# Shaping a minibinder against the exodeoxyribonuclease 7 small subunit

Target, the exodeoxyribonuclease 7 small subunit from Legionellales: MTQSISKTAELSLFENSVLELTAIVDQLEKGQLPLAESLSHFEKGVKLIRQCQKALSEAEQTVQQLTQEQLESITTHE

Starting binder, 90 residues: NKKLKKLKKQNEELSRKLGPLSDLLEEFKSFPPEDKEDLKKKINSKLKDDLKKLINLLAKQAEVLEEIIEEIEEEKKKKKKKKKKKKKKK

The predicted pose of the binder on its target:
Amino acid sequence: MTQSISKTAELSLFENSVLELTAIVDQLEKGQLPLAESLSHFEKGVKLIRQCQKALSEAEQTVQQLTQEQLESITTHE
Amino acid sequence: NKKLKKLKKQNEELSRKLGPLSDLLEEFKSFPPEDKEDLKKKINSKLKDDLKKLINLLAKQAEVLEEIIEEIEEEKKKKKKKKKKKKKKK
């Protein structure tokens, strides 16, 4: 139960970041932004991608830990 | 196992693509303001394409991660059923 809540929170943060990224790409596709705002949106997009990478890396570490616990439970009679 | 290795390779690929994005940002900042229309076209072309590629990469990583989570949850349900069967058979 606690593990399911932790996984849901990480996926929720990732999904919110992807939504913001999609909105930034949509605004850049319109091409009506001034140069300074286009660069600001590009910087925000890069930050969001780094946040997504961090969220996925944390989720990967959680999955690795869970997989390792399952292997140790099967392999060791102790 | 294989999916965890795939996820690590995808994360490494993402990190490799983030470096050139910083270079693109510096290039756009160094452009003179006199060429605003040409600069906007470059931003639209390179920024949009690069961001779309990174969004696709993130979506693929999320799919692999969801598959791994589903496998872990199914294994937990099997362990719960095995524990209940052992108690009943006693």

The binder laid two helices along a mostly helical site. The target offered a hydrophobic strip, including Phe14, Val25, Phe42, Ile49 and Val63, bordered by polar residues such as Glu43, Arg50, Gln53 and Glu60. All structures and binding outcomes here were computed from models, not measured. Every swap was made in the binder, and each candidate was built on the best design so far and compared with it.

## Along the two helices

The first candidate changed leucine 21 to isoleucine, leucine 25 to methionine, lysine 48 to glycine and glutamate 75 to phenylalanine, and ranked about the same. Positions 21 and 25 stayed hydrophobic and still touched target Phe42. Gly48 gave up contact with target Glu29, while Phe75 settled against target Gln70. These swaps were not kept.

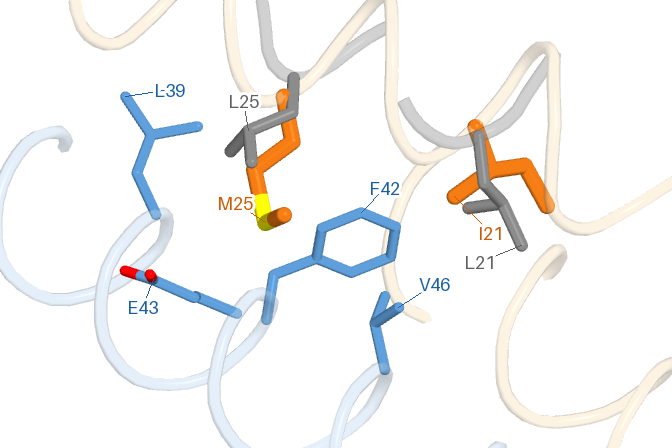
Leucine 25 to methionine and leucine 21 to isoleucine near target Phe42 and Glu43, with old side chains gray, new ones orange and target residues blue. Each close-up shows one of several predicted models, with close polar atoms joined by dashes; some don't hold up in repeat predictions, and the text doesn't count them.

Swapping leucine 7 to glutamine left the modelled interaction essentially unchanged. Either side chain rested against target Glu60, suggesting that this polar edge did not require a hydrophobic partner. Leucine stayed.

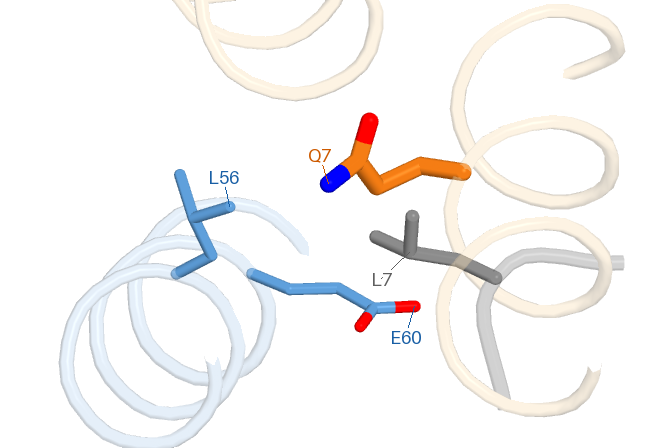
Leucine 7 to glutamine, with target Leu56 and Glu60.

The next candidate combined leucine 25 to valine, leucine 65 to valine, isoleucine 69 to glutamine and isoleucine 72 to valine. It underperformed in silico and could not be placed reliably on the target. The original side chains had covered target Phe42, Ala59 and Val63. Shortening three and making the fourth polar probably weakened that cover, though no single swap could be blamed.

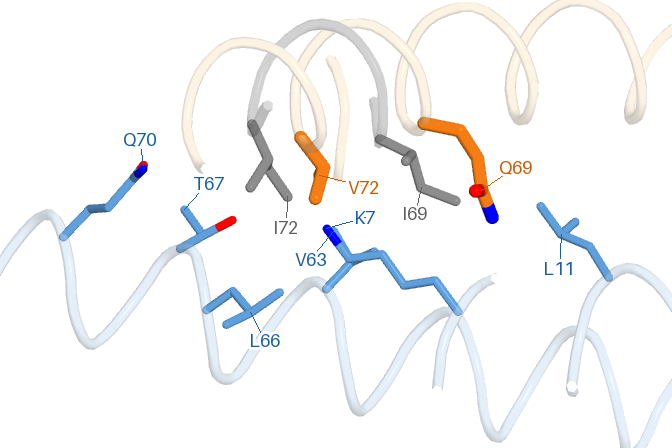
Isoleucine 72 to valine and isoleucine 69 to glutamine, overlaid on the earlier design's pose near target Val63 and Leu66.

Changing phenylalanine 28 to leucine made the modelled interaction stronger. Both residues met target Leu39, and neighbouring binder Lys29 now also lay against target Glu43. The smaller, more flexible side chain may have fitted this end of the first helix more comfortably. This became the best design so far.

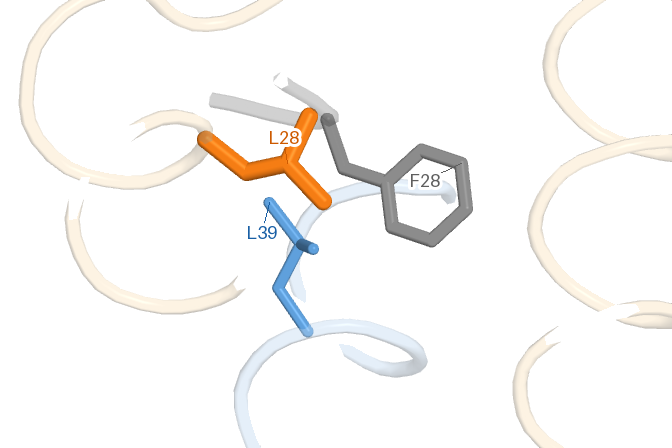
Phenylalanine 28 to leucine, beside target Leu39.

## The second helix and the tail

With lysine 87 to alanine, the candidate ranked worse and was dropped. Neither residue made a lasting target contact from the binder's tail. Distant contacts with target Pro34, Leu35 and Ser38 disappeared, but nothing local explained why.

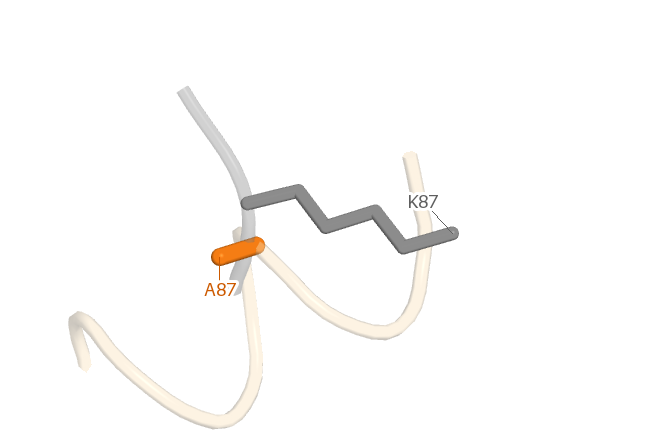
Lysine 87 to alanine, with no target residue near enough to draw.

Pairing leucine 58 to phenylalanine with isoleucine 72 to valine ranked far worse, leaving the binder's placement uncertain. Binder Leu58 had nestled among target Phe14, Ile49 and Cys52, and binder Ile72 had touched target Leu66. A rigid ring may have crowded the pocket at 58, although that swap was not tested alone.

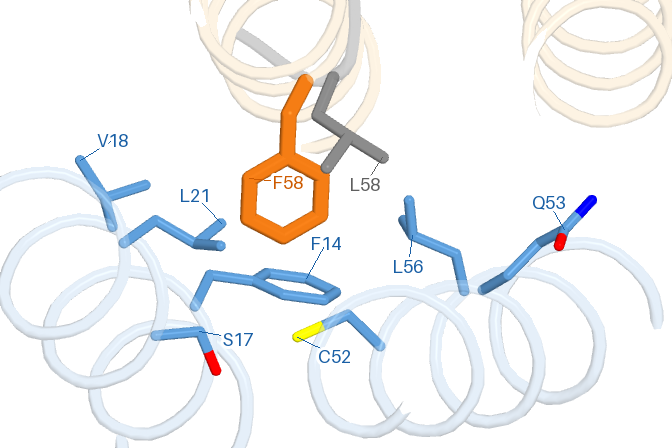
Leucine 58 to phenylalanine, among target Phe14, Leu21, Cys52 and Leu56.

Another candidate carried lysine 40 to arginine, asparagine 44 to isoleucine, leucine 54 to valine and leucine 58 to alanine. Its modelled interaction was much weaker. Arg40 kept a hydrogen bond to the backbone of target Leu33, and Val54 still reached target Ile49. However, Ile44 could not replace asparagine's hydrogen bond to target Ser38, and Ala58 retained only target Phe14 from its pocket. Either loss might have contributed.

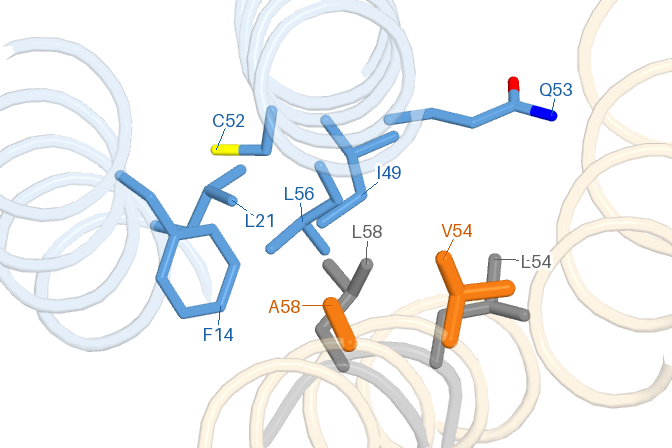
Leucine 58 to alanine and leucine 54 to valine, near target Phe14, Ile49 and Cys52.

A candidate with serine 22 to glutamate, lysine 40 to arginine, glutamine 61 to tyrosine and leucine 65 to isoleucine outperformed the best design so far in silico. Glu22 turned a hydrogen bond with target Arg50 into a salt bridge. Tyr61 lay against target Leu56 and hydrogen-bonded to target Glu60, a good use of a ring with a polar tip. Ile65 exchanged target Val63 for Leu11, Leu56 and Glu60 while keeping Ala59. Arg40 only grazed the target's loop. All four swaps were carried forward, with their separate shares unknown.

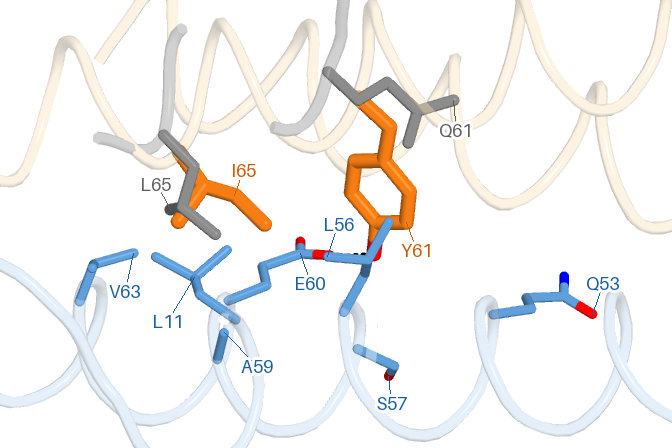
Leucine 65 to isoleucine and glutamine 61 to tyrosine, with target Leu11, Leu56, Ala59 and Glu60.

## Around target Phe42 and Ser38

Turning leucine 21 to aspartate made the modelled interaction far weaker. Leucine had covered target Phe42, whereas aspartate found no stable partner, and contacts shifted along the first helix. Since isoleucine had been tolerated here, the likely problem was the cost of putting a charge against a nonpolar surface.

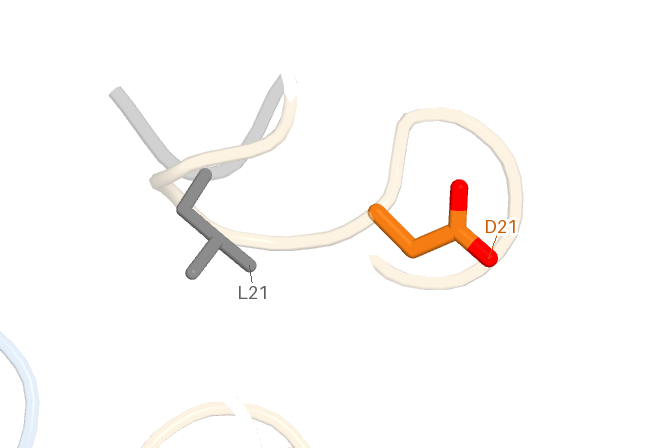
Leucine 21 to aspartate, with the old binder overlaid on the new pose and no target residue near enough to draw.

Together, asparagine 44 to threonine, leucine 51 to asparagine, lysine 52 to leucine and isoleucine 69 to valine underperformed badly in silico. Thr44 lost the hydrogen bond to target Ser38, and Asn51 kept target Phe42 but let go of Val25 and Gly45. Leu52 could not form lysine's salt bridge with target Glu29, and Val69 hardly reached target Val63. Polar and hydrophobic contacts suffered at once, so the cause remained unresolved.

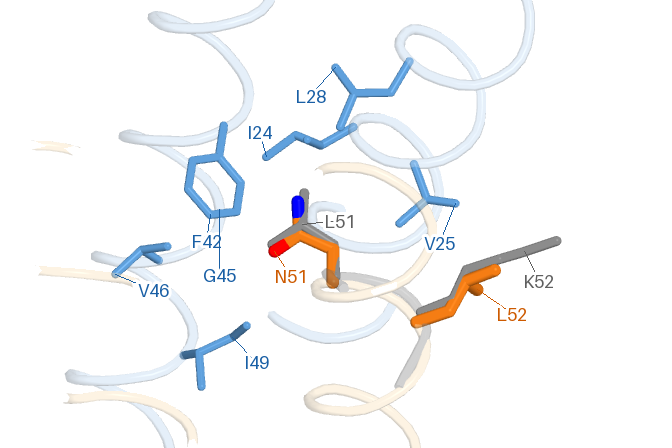
Leucine 51 to asparagine and lysine 52 to leucine, near target Val25, Phe42 and Gly45.

Combining leucine 4 to methionine, asparagine 44 to glutamine, leucine 54 to valine and leucine 58 to alanine left the ranking about level, and nothing was kept. Met4 still touched target Gln64. Gln44 preserved the hydrogen bond to target Ser38 and added one to the backbone of target Leu33. Val54 and Ala58 made the same contacts as in their earlier, much weaker candidate. That cast suspicion on isoleucine at 44, although the surrounding sequence also differed.

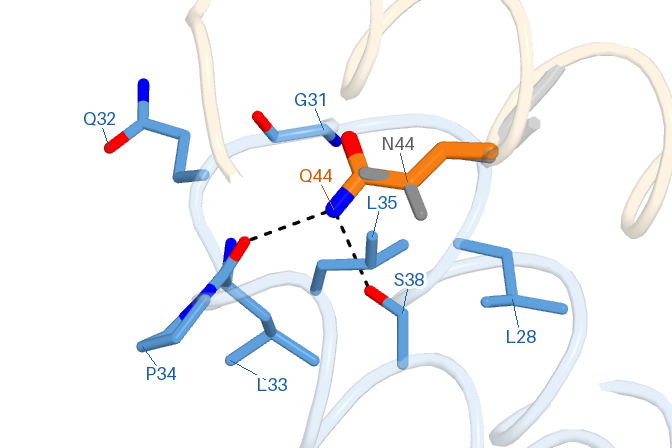
Asparagine 44 to glutamine, with target Gly31, Leu33 and Ser38.

## The hydrophobic strip and its polar borders

The candidate with leucine 18 to isoleucine and isoleucine 69 to phenylalanine ranked better. Ile18 kept target Ile49 and Arg50 and also reached Gln53. Phe69 stayed on target Val63 but traded Ile5 and Ser6 for Leu11 and Thr62, plausibly filling a broad patch with its ring. Either swap could have driven the gain, and both entered the best design so far.

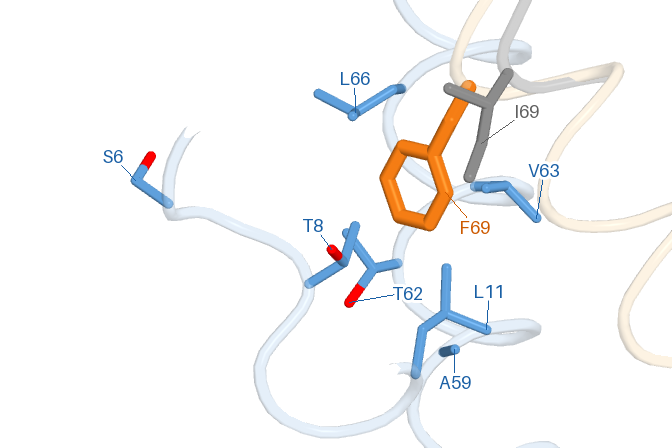
Isoleucine 69 to phenylalanine, beside target Leu11, Thr62 and Val63.

Leucine 47 to alanine, made with glutamate 66 to arginine, weakened the modelled interaction. Ala47 touched target Leu28 but lost leucine's contacts with target Ser38 and Phe42. Arg66 removed a like-charge clash with target Glu15, yet only brushed it and lost target Leu11. Lost packing may have outweighed any electrostatic relief.

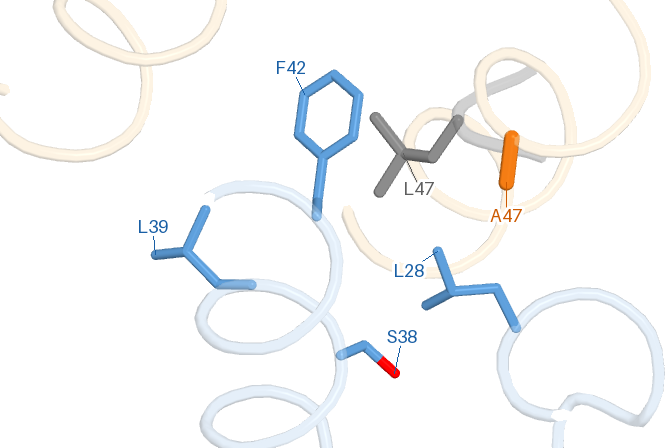
Leucine 47 to alanine, with target Leu28, Ser38 and Phe42.

Changing leucine 4 to methionine and isoleucine 68 to methionine brought no clear change in rank. Met4 kept target Gln64 but lost Thr67, and Met68 covered target Val63 much as isoleucine had. Both positions seemed to accept a flexible hydrophobic chain, but neither swap was retained.

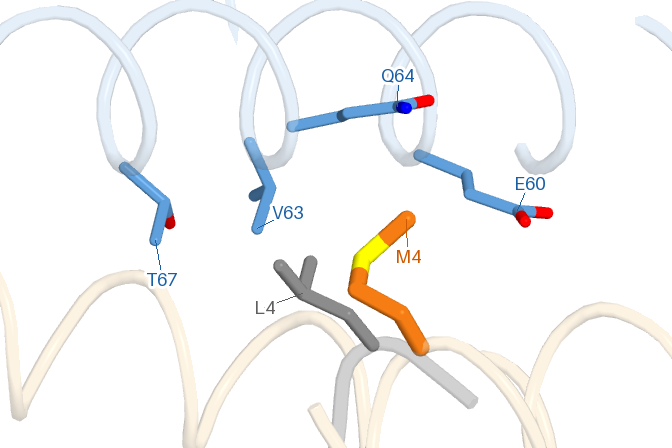
Leucine 4 to methionine, near target Gln64 and Thr67.

With leucine 51 to aspartate and alanine 62 to proline, the candidate ranked far worse, and no dependable arrangement emerged. Binder Leu51 had sat among target Val25, Phe42 and Gly45, and binder Ala62 against target Phe14 and Leu56. Either a buried charge or a helix-breaking proline could have accounted for this.

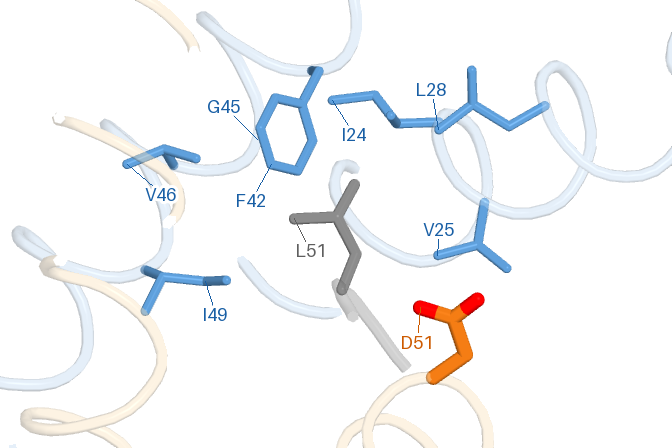
Leucine 51 to aspartate, overlaid on the earlier design's pose near target Val25, Phe42 and Gly45.

A candidate bearing serine 15 to aspartate, asparagine 44 to glutamine, isoleucine 68 to leucine and isoleucine 72 to valine performed about equally in silico and was set aside. Asp15 added a salt bridge to target Arg50, and Gln44 preserved asparagine's hydrogen bonds. Leu68 and Val72 still met target Val63 and Leu66, respectively. Valine at 72 thus looked a less likely cause of the earlier setbacks that included it.

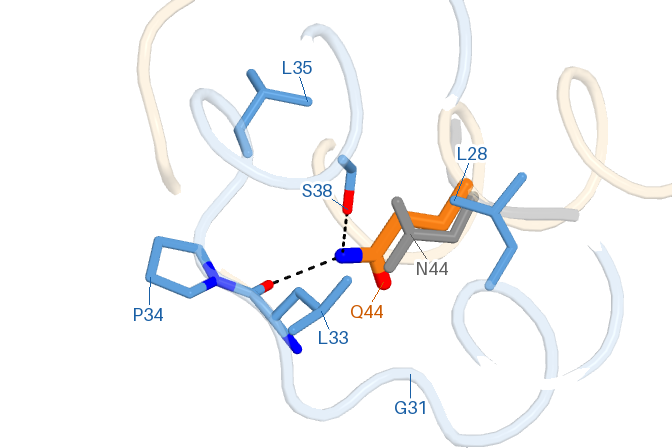
Asparagine 44 to glutamine, near target Gly31, Leu33 and Ser38.

Serine 15 to lysine, paired with lysine 87 to alanine, left the modelled interaction about as strong as before. Lys15 lost serine's hydrogen bond to target Gln53, suggesting that bond was dispensable. Ala87 again stayed clear of the target, and its earlier penalty did not show here. Neither swap was kept.

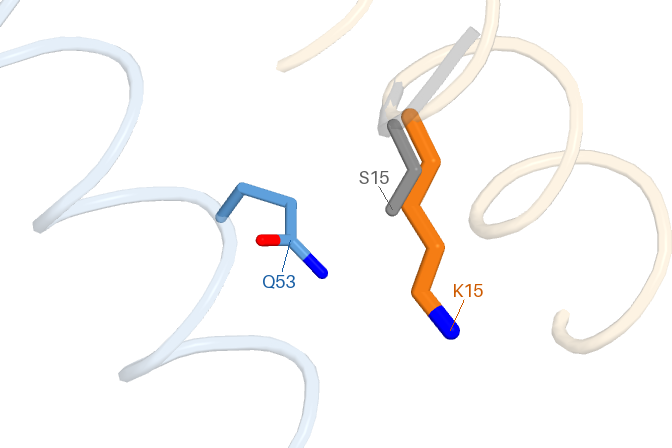
Serine 15 to lysine, beside target Gln53.

## What the target wanted

The best design overall carried Ile18, Glu22, Leu28, Arg40, Tyr61, Ile65 and Phe69. It ranked far better than the start, with a confidently predicted interface.

Final binder: NKKLKKLKKQNEELSRKIGPLEDLLEELKSFPPEDKEDLRKKINSKLKDDLKKLINLLAKYAEVIEEIFEEIEEEKKKKKKKKKKKKKKK

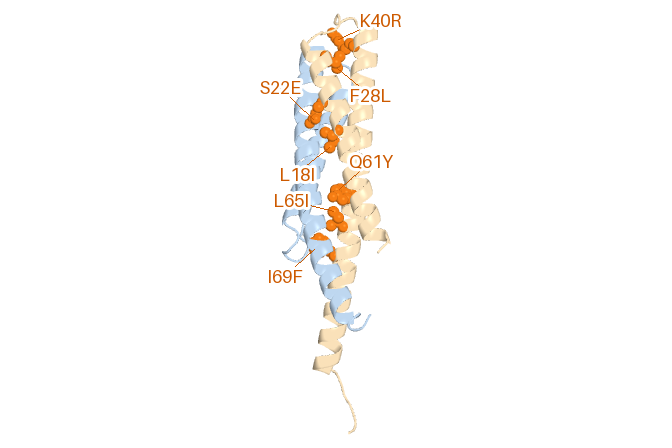
The whole final complex, with the target pale blue, the binder pale orange and side chains that differ from the start as orange spheres.

The predictions favored continuous hydrophobic cover, with binder positions 21, 25, 47 and 51 around target Phe42, and 18, 54 and 58 around target Ile49. The clearest single-swap evidence supported a nonpolar residue at 21 and leucine over phenylalanine at 28. Evidence from combined swaps supported isoleucine at 18 and 65, and phenylalanine at 69 against target Leu11 and Val63.

At the borders, the models favored a binder with glutamate at 22 facing target Arg50, tyrosine at 61 bridging target Leu56 and Glu60, and an amide at 44 for target Ser38. Binder positions 4, 7, 15 and 68 were more forgiving. The predictions argued most directly against a charge at 21. Less certainly, they warned against polar residues at 51, alanine at 47, a bulky ring at 58, proline at 62 and trimming several side chains along the strip's far end, from 65 to 72, at once.